Nanobody mutations against a Ruminobacter head-tail connector protein

The target was the head-tail connector protein from Ruminobacter sp., possibly one domain of it: MSVTLEEIRLYLRVDGNSDDSLIETLKDSAEQLCSDILRNDDHDVLYGTKYGKAAVLYAINYMYEHRTEADWSALKKSLRAMLSGARRESF

The starting nanobody, numbered sequentially rather than by an antibody scheme, was: QVQLVESGGGLVQPGRSLRLSCAASGYSFSRLALAWYRQAPGKQRELVASIASSGAANYADSVKGRFTISRDNGKNTVYLQMNSLKPEDTAVYYCNVYQSEYWGQGTQVTVSS

Co-folded model of the target and the binder:
Amino acid sequence: MSVTLEEIRLYLRVDGNSDDSLIETLKDSAEQLCSDILRNDDHDVLYGTKYGKAAVLYAINYMYEHRTEADWSALKKSLRAMLSGARRESF
Amino acid sequence: QVQLVESGGGLVQPGRSLRLSCAASGYSFSRLALAWYRQAPGKQRELVASIASSGAANYADSVKGRFTISRDNGKNTVYLQMNSLKPEDTAVYYCNVYQSEYWGQGTQVTVSS
């Protein structure tokens, strides 16, 4: 249910496993940010939402591309839209 | 919310060692990726080392073989063991939840003969 290293490699367009340690740290950071937005630390809840996996991948790519210059307010706004839309649809 | 408090900085002679600690408070420390950054006067802040929840570590080329990042999830603490210190390692060292806006206050490390 959660994103795999292989899925992240494909999404980032990286070859091989030499970046796996970096990818593991990006995954941890992305999942934490998305969980904070949901105000729920249960990853099963995150990945159970309609756009949860897509939100995590979006955050990973953003962090990968903006390592020293991230606009955290903009990133959070995008993630809130992705995650809130899924919840509103559930009602 | 995560709060981060660094300790262990100081003035040391070249070739000596220091160990930095970063105590975290908040939920889910065991799932966090943590990092140490440093910033010397007049330079950009740079990543020194990071560690995933799995324990997988990354290092800047300038510190490989000399520095070791580690974590103790039972104490909610991340460490940076700094061996064979050089004057070029002089900087303020910051603990950070990797790729987040959560930063510690910084601890000064000065390596001077």

All structures, outcomes and statements about binding here come from computation, not experiment.

The first step, Leu32Ile in the nanobody's CDR1, was superior to the starting design by the score and became the current lead. Both side chains rested against target Gln32, and the only new contact was some way off, a hydrogen bond from binder Asn58 to the backbone of target Leu22. Isoleucine branches closer to the main chain than leucine does, so it may have adjusted how the loop sat on the target helix.

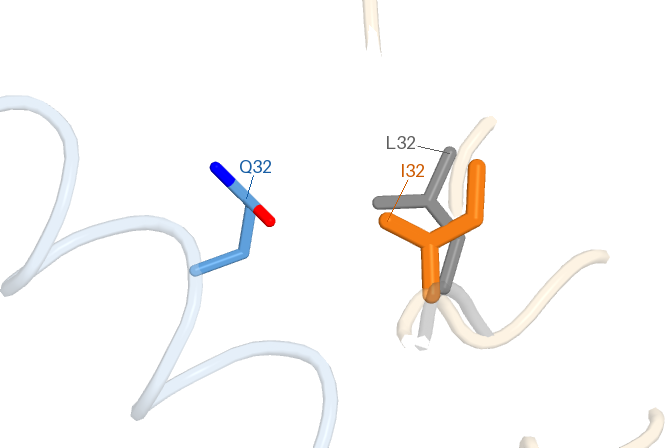
Leu32Ile beside target Gln32, with the old side chain in gray, the new one in orange and the target in blue. Here and below, any dashes link polar atoms that lie close in one sampled model; the description keeps to bonds found in a majority of the models.

Ile51Met in CDR2, together with Ser100Thr in CDR3, proved far inferior and was dropped. Before and after, position 51 only grazed target Thr25, and position 100 only grazed target Trp72. Elsewhere, binder Tyr27 lost its hydrogen bond and packing with target Asp36. That suggests an indirect shift in the fit, which could have come from either mutation.

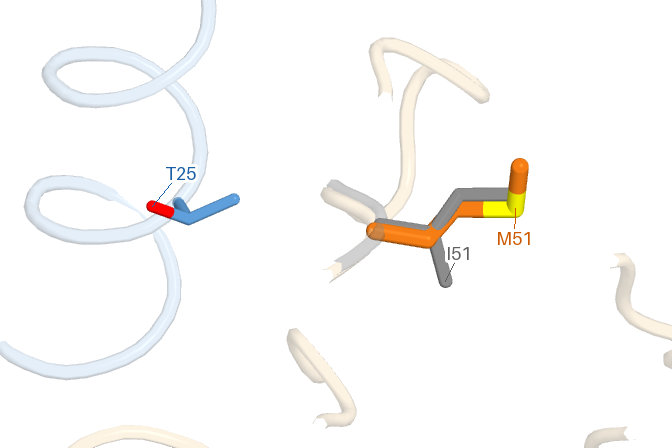
Ile51Met with target Thr25.

Next came Tyr27Phe in CDR1 and Ala57Val in CDR2, a pair inferior to the current lead. Tyr27 had lain against target Gln32 and Asp36 and hydrogen-bonded to the latter, whereas phenylalanine, lacking the hydroxyl, kept no stable contact. The Val57 backbone gained a hydrogen bond to target Ser21 and binder Ala56 reached target Glu24, but binder Asn58 lost its bond to target Leu22. The missing hydroxyl is a plausible cause, though it was not tested alone.

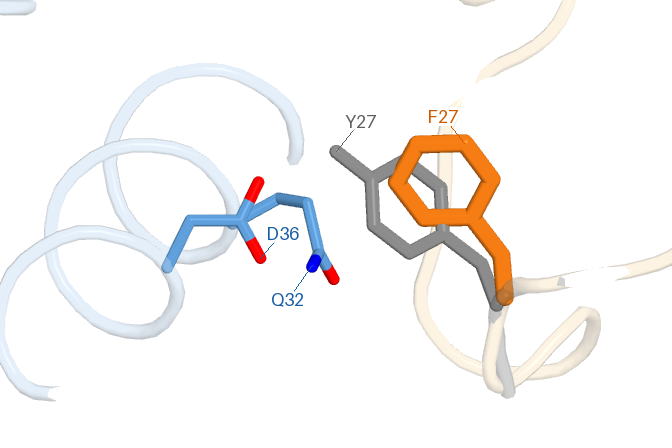
Tyr27Phe with target Gln32 and Asp36.

Two CDR2 mutations, Ile51Val and Ser53Leu, gave a design far inferior by the score. Ser53 had hydrogen-bonded to target Asp28 through both backbone and side chain. Leucine kept the backbone bond but set a hydrocarbon against the carboxylate, probably a poor trade. Position 51 stayed marginal to target Thr25. Binder Arg31 gained a hydrogen bond to target Gln32, while binder Tyr27 lost its packing and binder Ala33 came away from target Asp28.

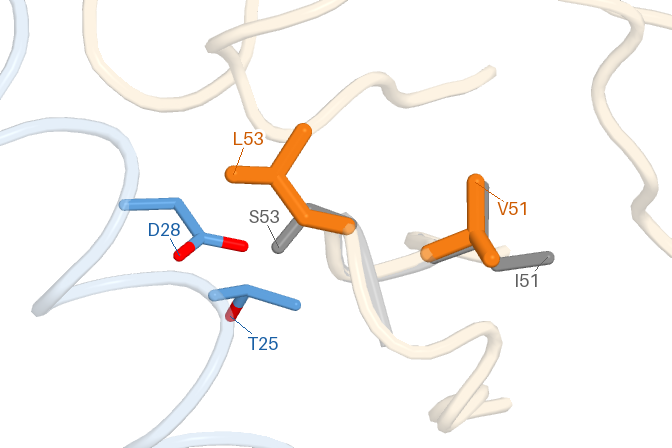
Ser53Leu and Ile51Val with target Thr25 and Asp28.

Two CDR3 mutations, Gln99Tyr and Tyr102Phe, gave a superior design, and both were carried forward. Gln99 had leaned only on target Met63. Tyrosine kept that contact, spread across target His66, Ala70 and Trp72, and hydrogen-bonded to the backbone of target His66 and Glu69. A broad ring with a polar tip suits a site where nonpolar side chains lie beside an accessible loop backbone. Position 102 went from no persistent contact to brushing target Asp36, so Tyr99 was the likelier contributor, although this step did not separate them.

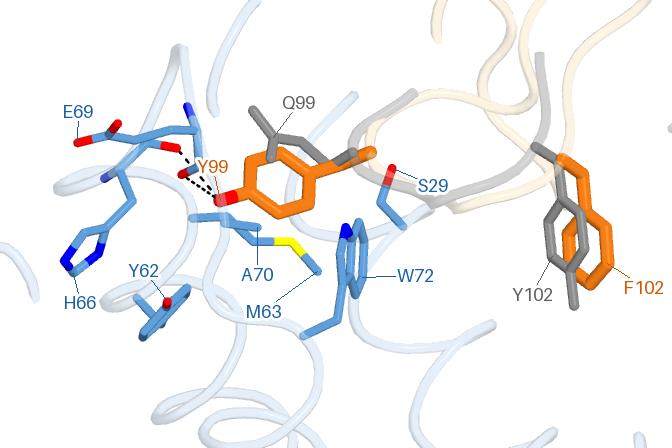
Gln99Tyr and Tyr102Phe with target residues including Met63, His66, Glu69, Ala70 and Trp72.

On its own, Ile51Arg in CDR2 was inferior to the new lead. The isoleucine had scarcely reached target Thr25, and the arginine made no lasting contact, so the interface offers little explanation. This position usually faces into a nanobody's own fold, where a long charged side chain may have been hard to accommodate.

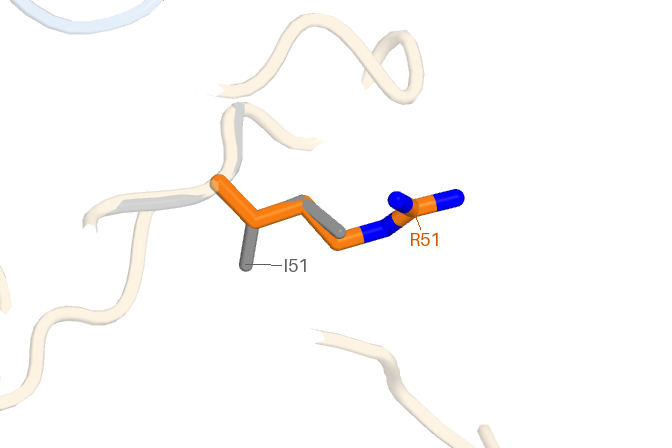
Ile51Arg, with no target residue near enough to be drawn.

Ile32Leu, which restored the original CDR1 residue, was inferior by the score, so isoleucine stayed. Either isomer lay against target Gln32, and the contacts did not account for the difference. The result did show that the preference for isoleucine had survived the changes in CDR3.

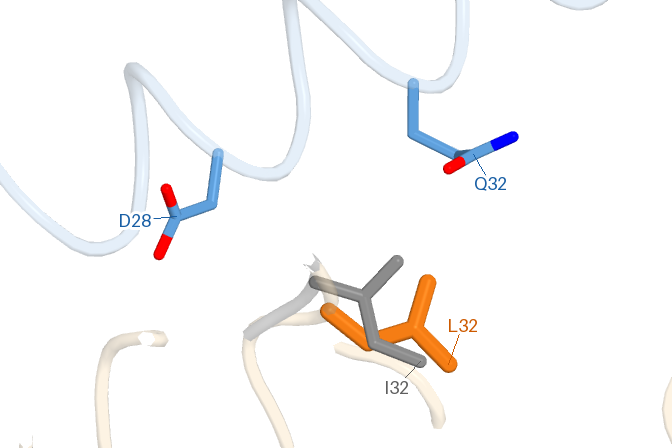
Ile32Leu with target Asp28 and Gln32.

Combining Ile32Leu with its neighbor Ala33Asn left the design far inferior to the current lead. The nanobody could no longer be placed reliably on the target, so there were no new contacts to interpret. Ala33 had sat against target Thr25 and Asp28. Since the reversion alone had cost less, the larger, polar asparagine probably added to the damage by crowding that helix.

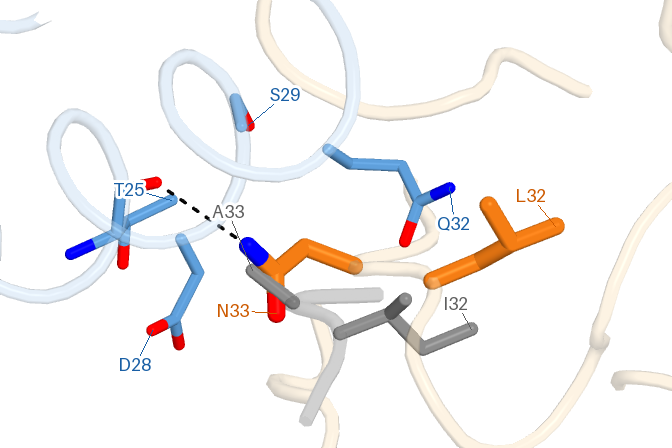
Ala33Asn and Ile32Leu with target Thr25, Asp28, Ser29 and Gln32.

The single CDR1 mutation Tyr27Ile came out far inferior. Isoleucine held neither the packing against target Gln32 and Asp36 nor the hydrogen bond to Asp36, and across the interface binder Tyr99 lost its bond to the backbone of target Glu69. As with phenylalanine, a purely nonpolar side chain failed to engage this polar patch, which suggests a need for both reach and a hydrogen-bond donor.

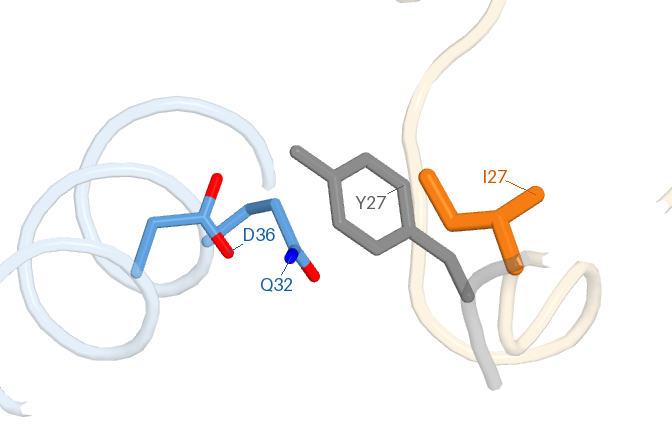
Tyr27Ile with target Gln32 and Asp36.

With Tyr99Asp in CDR3, the design was far inferior by the score. No trustworthy arrangement of the complex emerged. Aspartate is short, charged and costly to strip of water, and it presumably could not replace a ring that had covered target Met63, Ala70 and Trp72 while reaching the loop backbone.

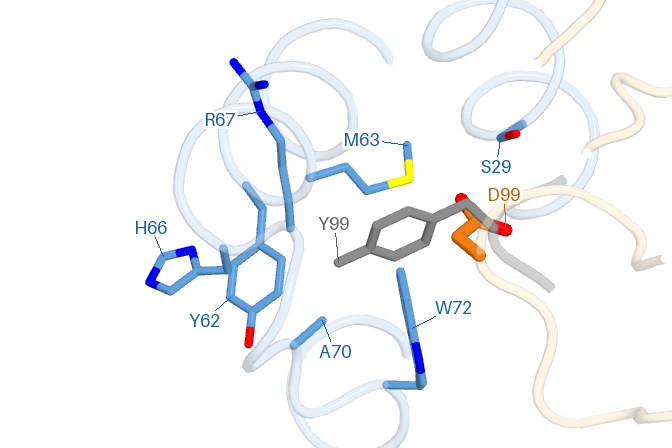
Tyr99Asp with target residues including Met63, His66, Ala70 and Trp72.

Ser50Asn and Asn58Leu, both in CDR2, were together superior and entered the current lead. Where Ser50 had only skimmed target Thr25, the longer asparagine settled against it. Asn58 had touched target Ser21 and hydrogen-bonded to the backbone there and at Leu22, and leucine exchanged those bonds for packing against both residues. Binder Tyr99 also lost its bond to target Glu69. Closer packing may have outweighed the losses, since exposed hydrogen bonds compete with water, but neither mutation can take the credit alone.

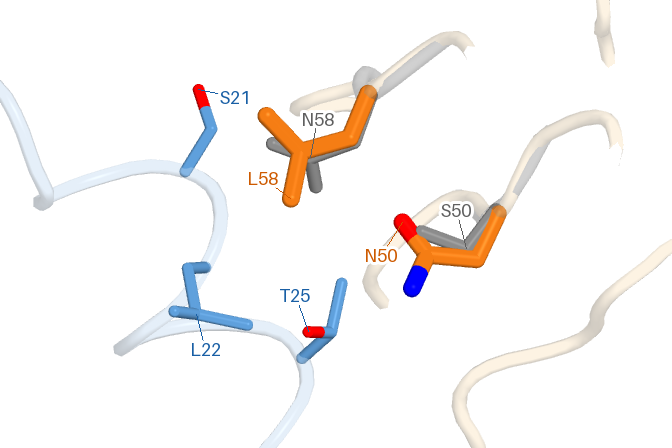
Asn58Leu and Ser50Asn with target Ser21, Leu22 and Thr25.

Against that lead, the CDR3 pair Tyr99Met and Ser100Asn was far inferior. Methionine still met target Met63 and Trp72 and added Arg67, but it gave up target His66 and Ala70, including the hydrogen bond to the His66 backbone. Position 100 remained at the fringe of target Trp72. The contact changes point to position 99, where a flexible nonpolar chain seemed a poor substitute for tyrosine.

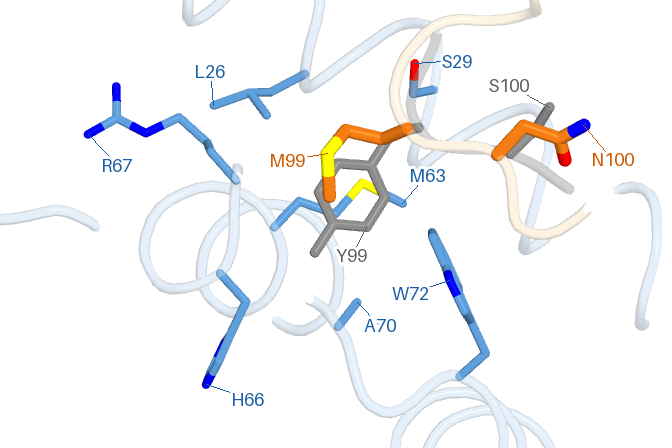
Tyr99Met and Ser100Asn with target residues including Met63, His66, Arg67, Ala70 and Trp72.

Tyr99Ile, made alone, was also far inferior by the score. Isoleucine retained only target Met63 and Trp72, leaving the loop at His66 and Ala70 unengaged. In CDR2, Asn50 gained a hydrogen bond to target Thr25 while Ala52 lost contact with that residue. Hydrophobicity by itself was apparently not enough at position 99.

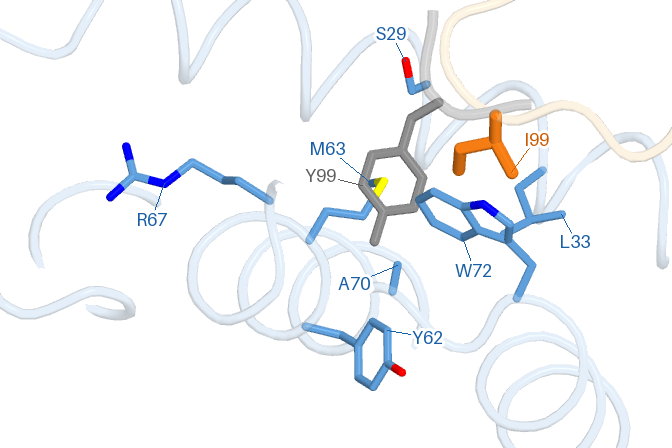
Tyr99Ile with target residues including Met63, Ala70 and Trp72.

The next step paired Ala33Ser in CDR1 with Ala56Ile in CDR2, and the result was far inferior to the current lead. Serine kept alanine's contacts with target Thr25 and Asp28, and isoleucine kept target Ser21 while adding Glu24, so the contacts did not explain the drop. A buried hydroxyl without a partner at 33, or excess bulk at 56, are possibilities only.

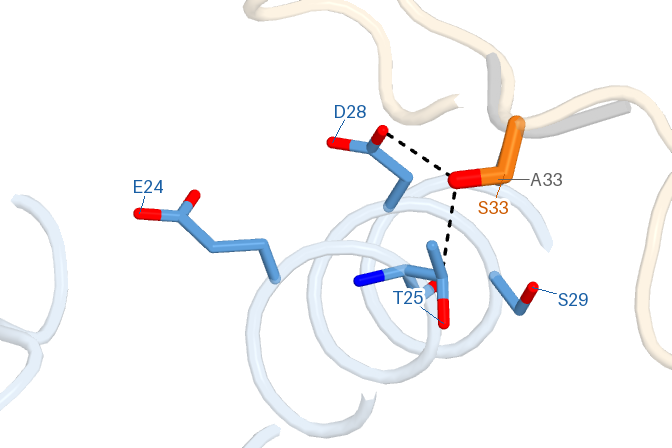
Ala33Ser with target Glu24, Thr25, Asp28 and Ser29.

Ala52Pro in CDR2 with Tyr98Met in CDR3 scored as far inferior. Proline lay on target Glu24 and Thr25, as alanine had. Methionine preserved the main-chain hydrogen bond to target Ser29 and the contact with Thr25, but lost target Leu26. Nearby, binder Ala33, Asn50 and Ala56 lost packing, the latter two forming hydrogen bonds instead, and binder Tyr99 picked up target Thr25. Either the missing ring or proline's constrained backbone could have disturbed the fit along the helix.

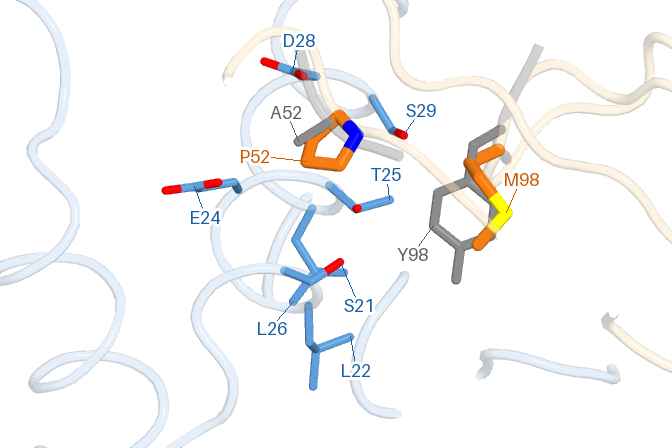
Tyr98Met and Ala52Pro with target residues including Glu24, Thr25, Leu26 and Ser29.

Tyr27Arg in CDR1 was inferior by the score, and the tyrosine was kept. Arginine still rested on target Gln32 and replaced the hydrogen bond to Asp36 with a salt bridge. The setback was milder than with isoleucine, consistent with a long donor side chain doing part of the job. Complementary charge brought no net advantage, perhaps because arginine is more flexible and more strongly hydrated.

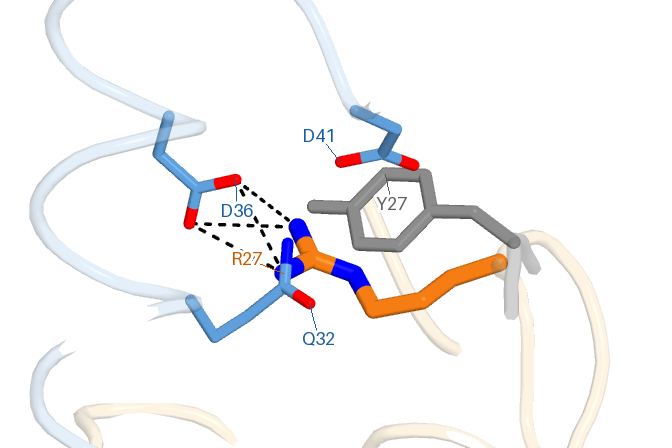
Tyr27Arg with target Gln32, Asp36 and Asp41.

Introducing Tyr98Arg and Ser100Met into CDR3 made the design far inferior. Arginine kept target Leu26 but turned toward Met63 and Trp72, abandoning Thr25 and the main-chain bond to Ser29, while Met100 lost even serine's light touch on target Trp72. Binder Tyr99 shifted from target His66 and Ala70 to Ser29, Gln32 and Leu33. The loop seemed to have rearranged, suggesting that the neighbors of Tyr99 help to position it.

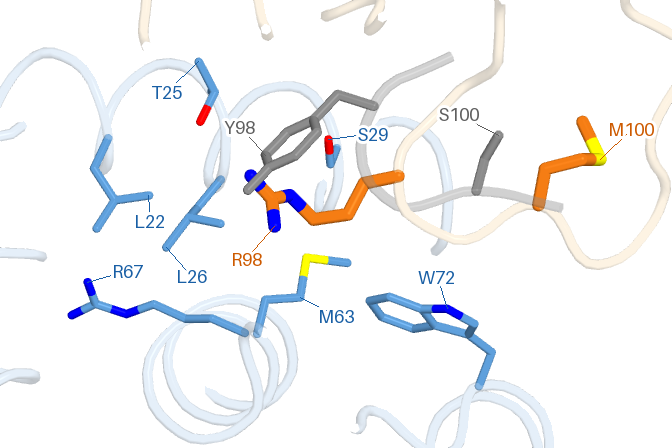
Tyr98Arg and Ser100Met with target residues including Thr25, Leu26, Ser29, Met63 and Trp72.

Tyr99Val and Glu101Val, also in CDR3, were far inferior to the current lead. The modelled placement was too uncertain to assign contacts. Besides removing the ring at 99, the pair removed a glutamate that had lain against target Trp72 and formed a salt bridge with Lys76. Other replacements of Tyr99 had been very costly by themselves, so the glutamate's share remained unknown.

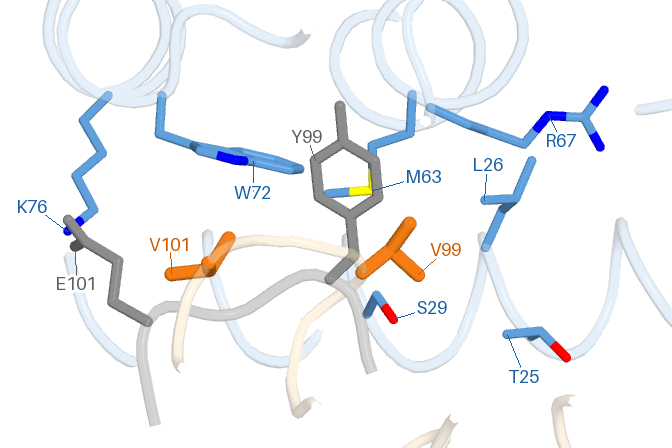
Tyr99Val and Glu101Val with target residues including Met63, Trp72 and Lys76.

The best design overall carried Leu32Ile, Ser50Asn, Asn58Leu, Gln99Tyr and Tyr102Phe. It was far superior to the start by the score, and its interface was predicted with confidence.

Its sequence was: QVQLVESGGGLVQPGRSLRLSCAASGYSFSRIALAWYRQAPGKQRELVANIASSGAALYADSVKGRFTISRDNGKNTVYLQMNSLKPEDTAVYYCNVYYSEFWGQGTQVTVSS

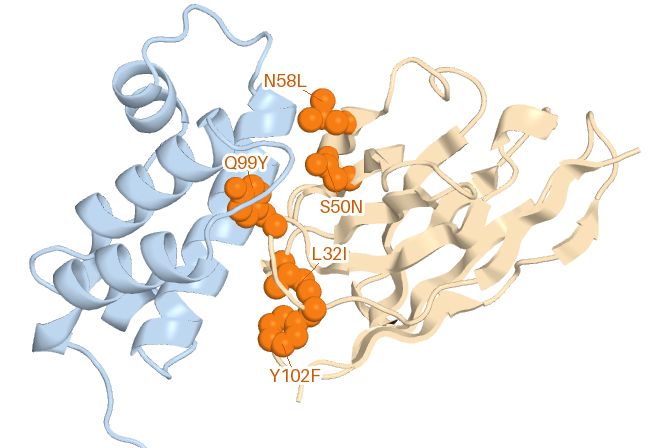
The whole final complex, with the target in pale blue, the binder in pale orange and the side chains that differ from the start as orange spheres.

Against this target, the predictions favor tyrosines that both pack and hydrogen-bond. The clearest cases are binder Tyr99, covering target Met63, His66, Ala70 and Trp72 and bonding to the His66 backbone, and binder Tyr27, lying on target Gln32 and bonding to Asp36. Binder Tyr98 on target Thr25 and Leu26, and Glu101 opposite target Lys76, also look worth keeping, though each was changed only alongside another mutation.

Along the target helix from Ser21 to Gln32, the predictions favor isoleucine at binder position 32, small residues at 33, 52 and 56, Asn50 together with Leu58, and a serine at 53 bonding to target Asp28. Of these, only Ile32 was tested in isolation. Binder Ser54 and Arg31 hydrogen-bonded to target Glu24 and the Asp41 backbone respectively, but were never varied. For predicted binding, the things to avoid are aliphatic or acidic residues at 99, nonpolar ones at 27, probably extra bulk where small residues meet the helix, and replacing Ile51, which mattered despite hardly meeting the target.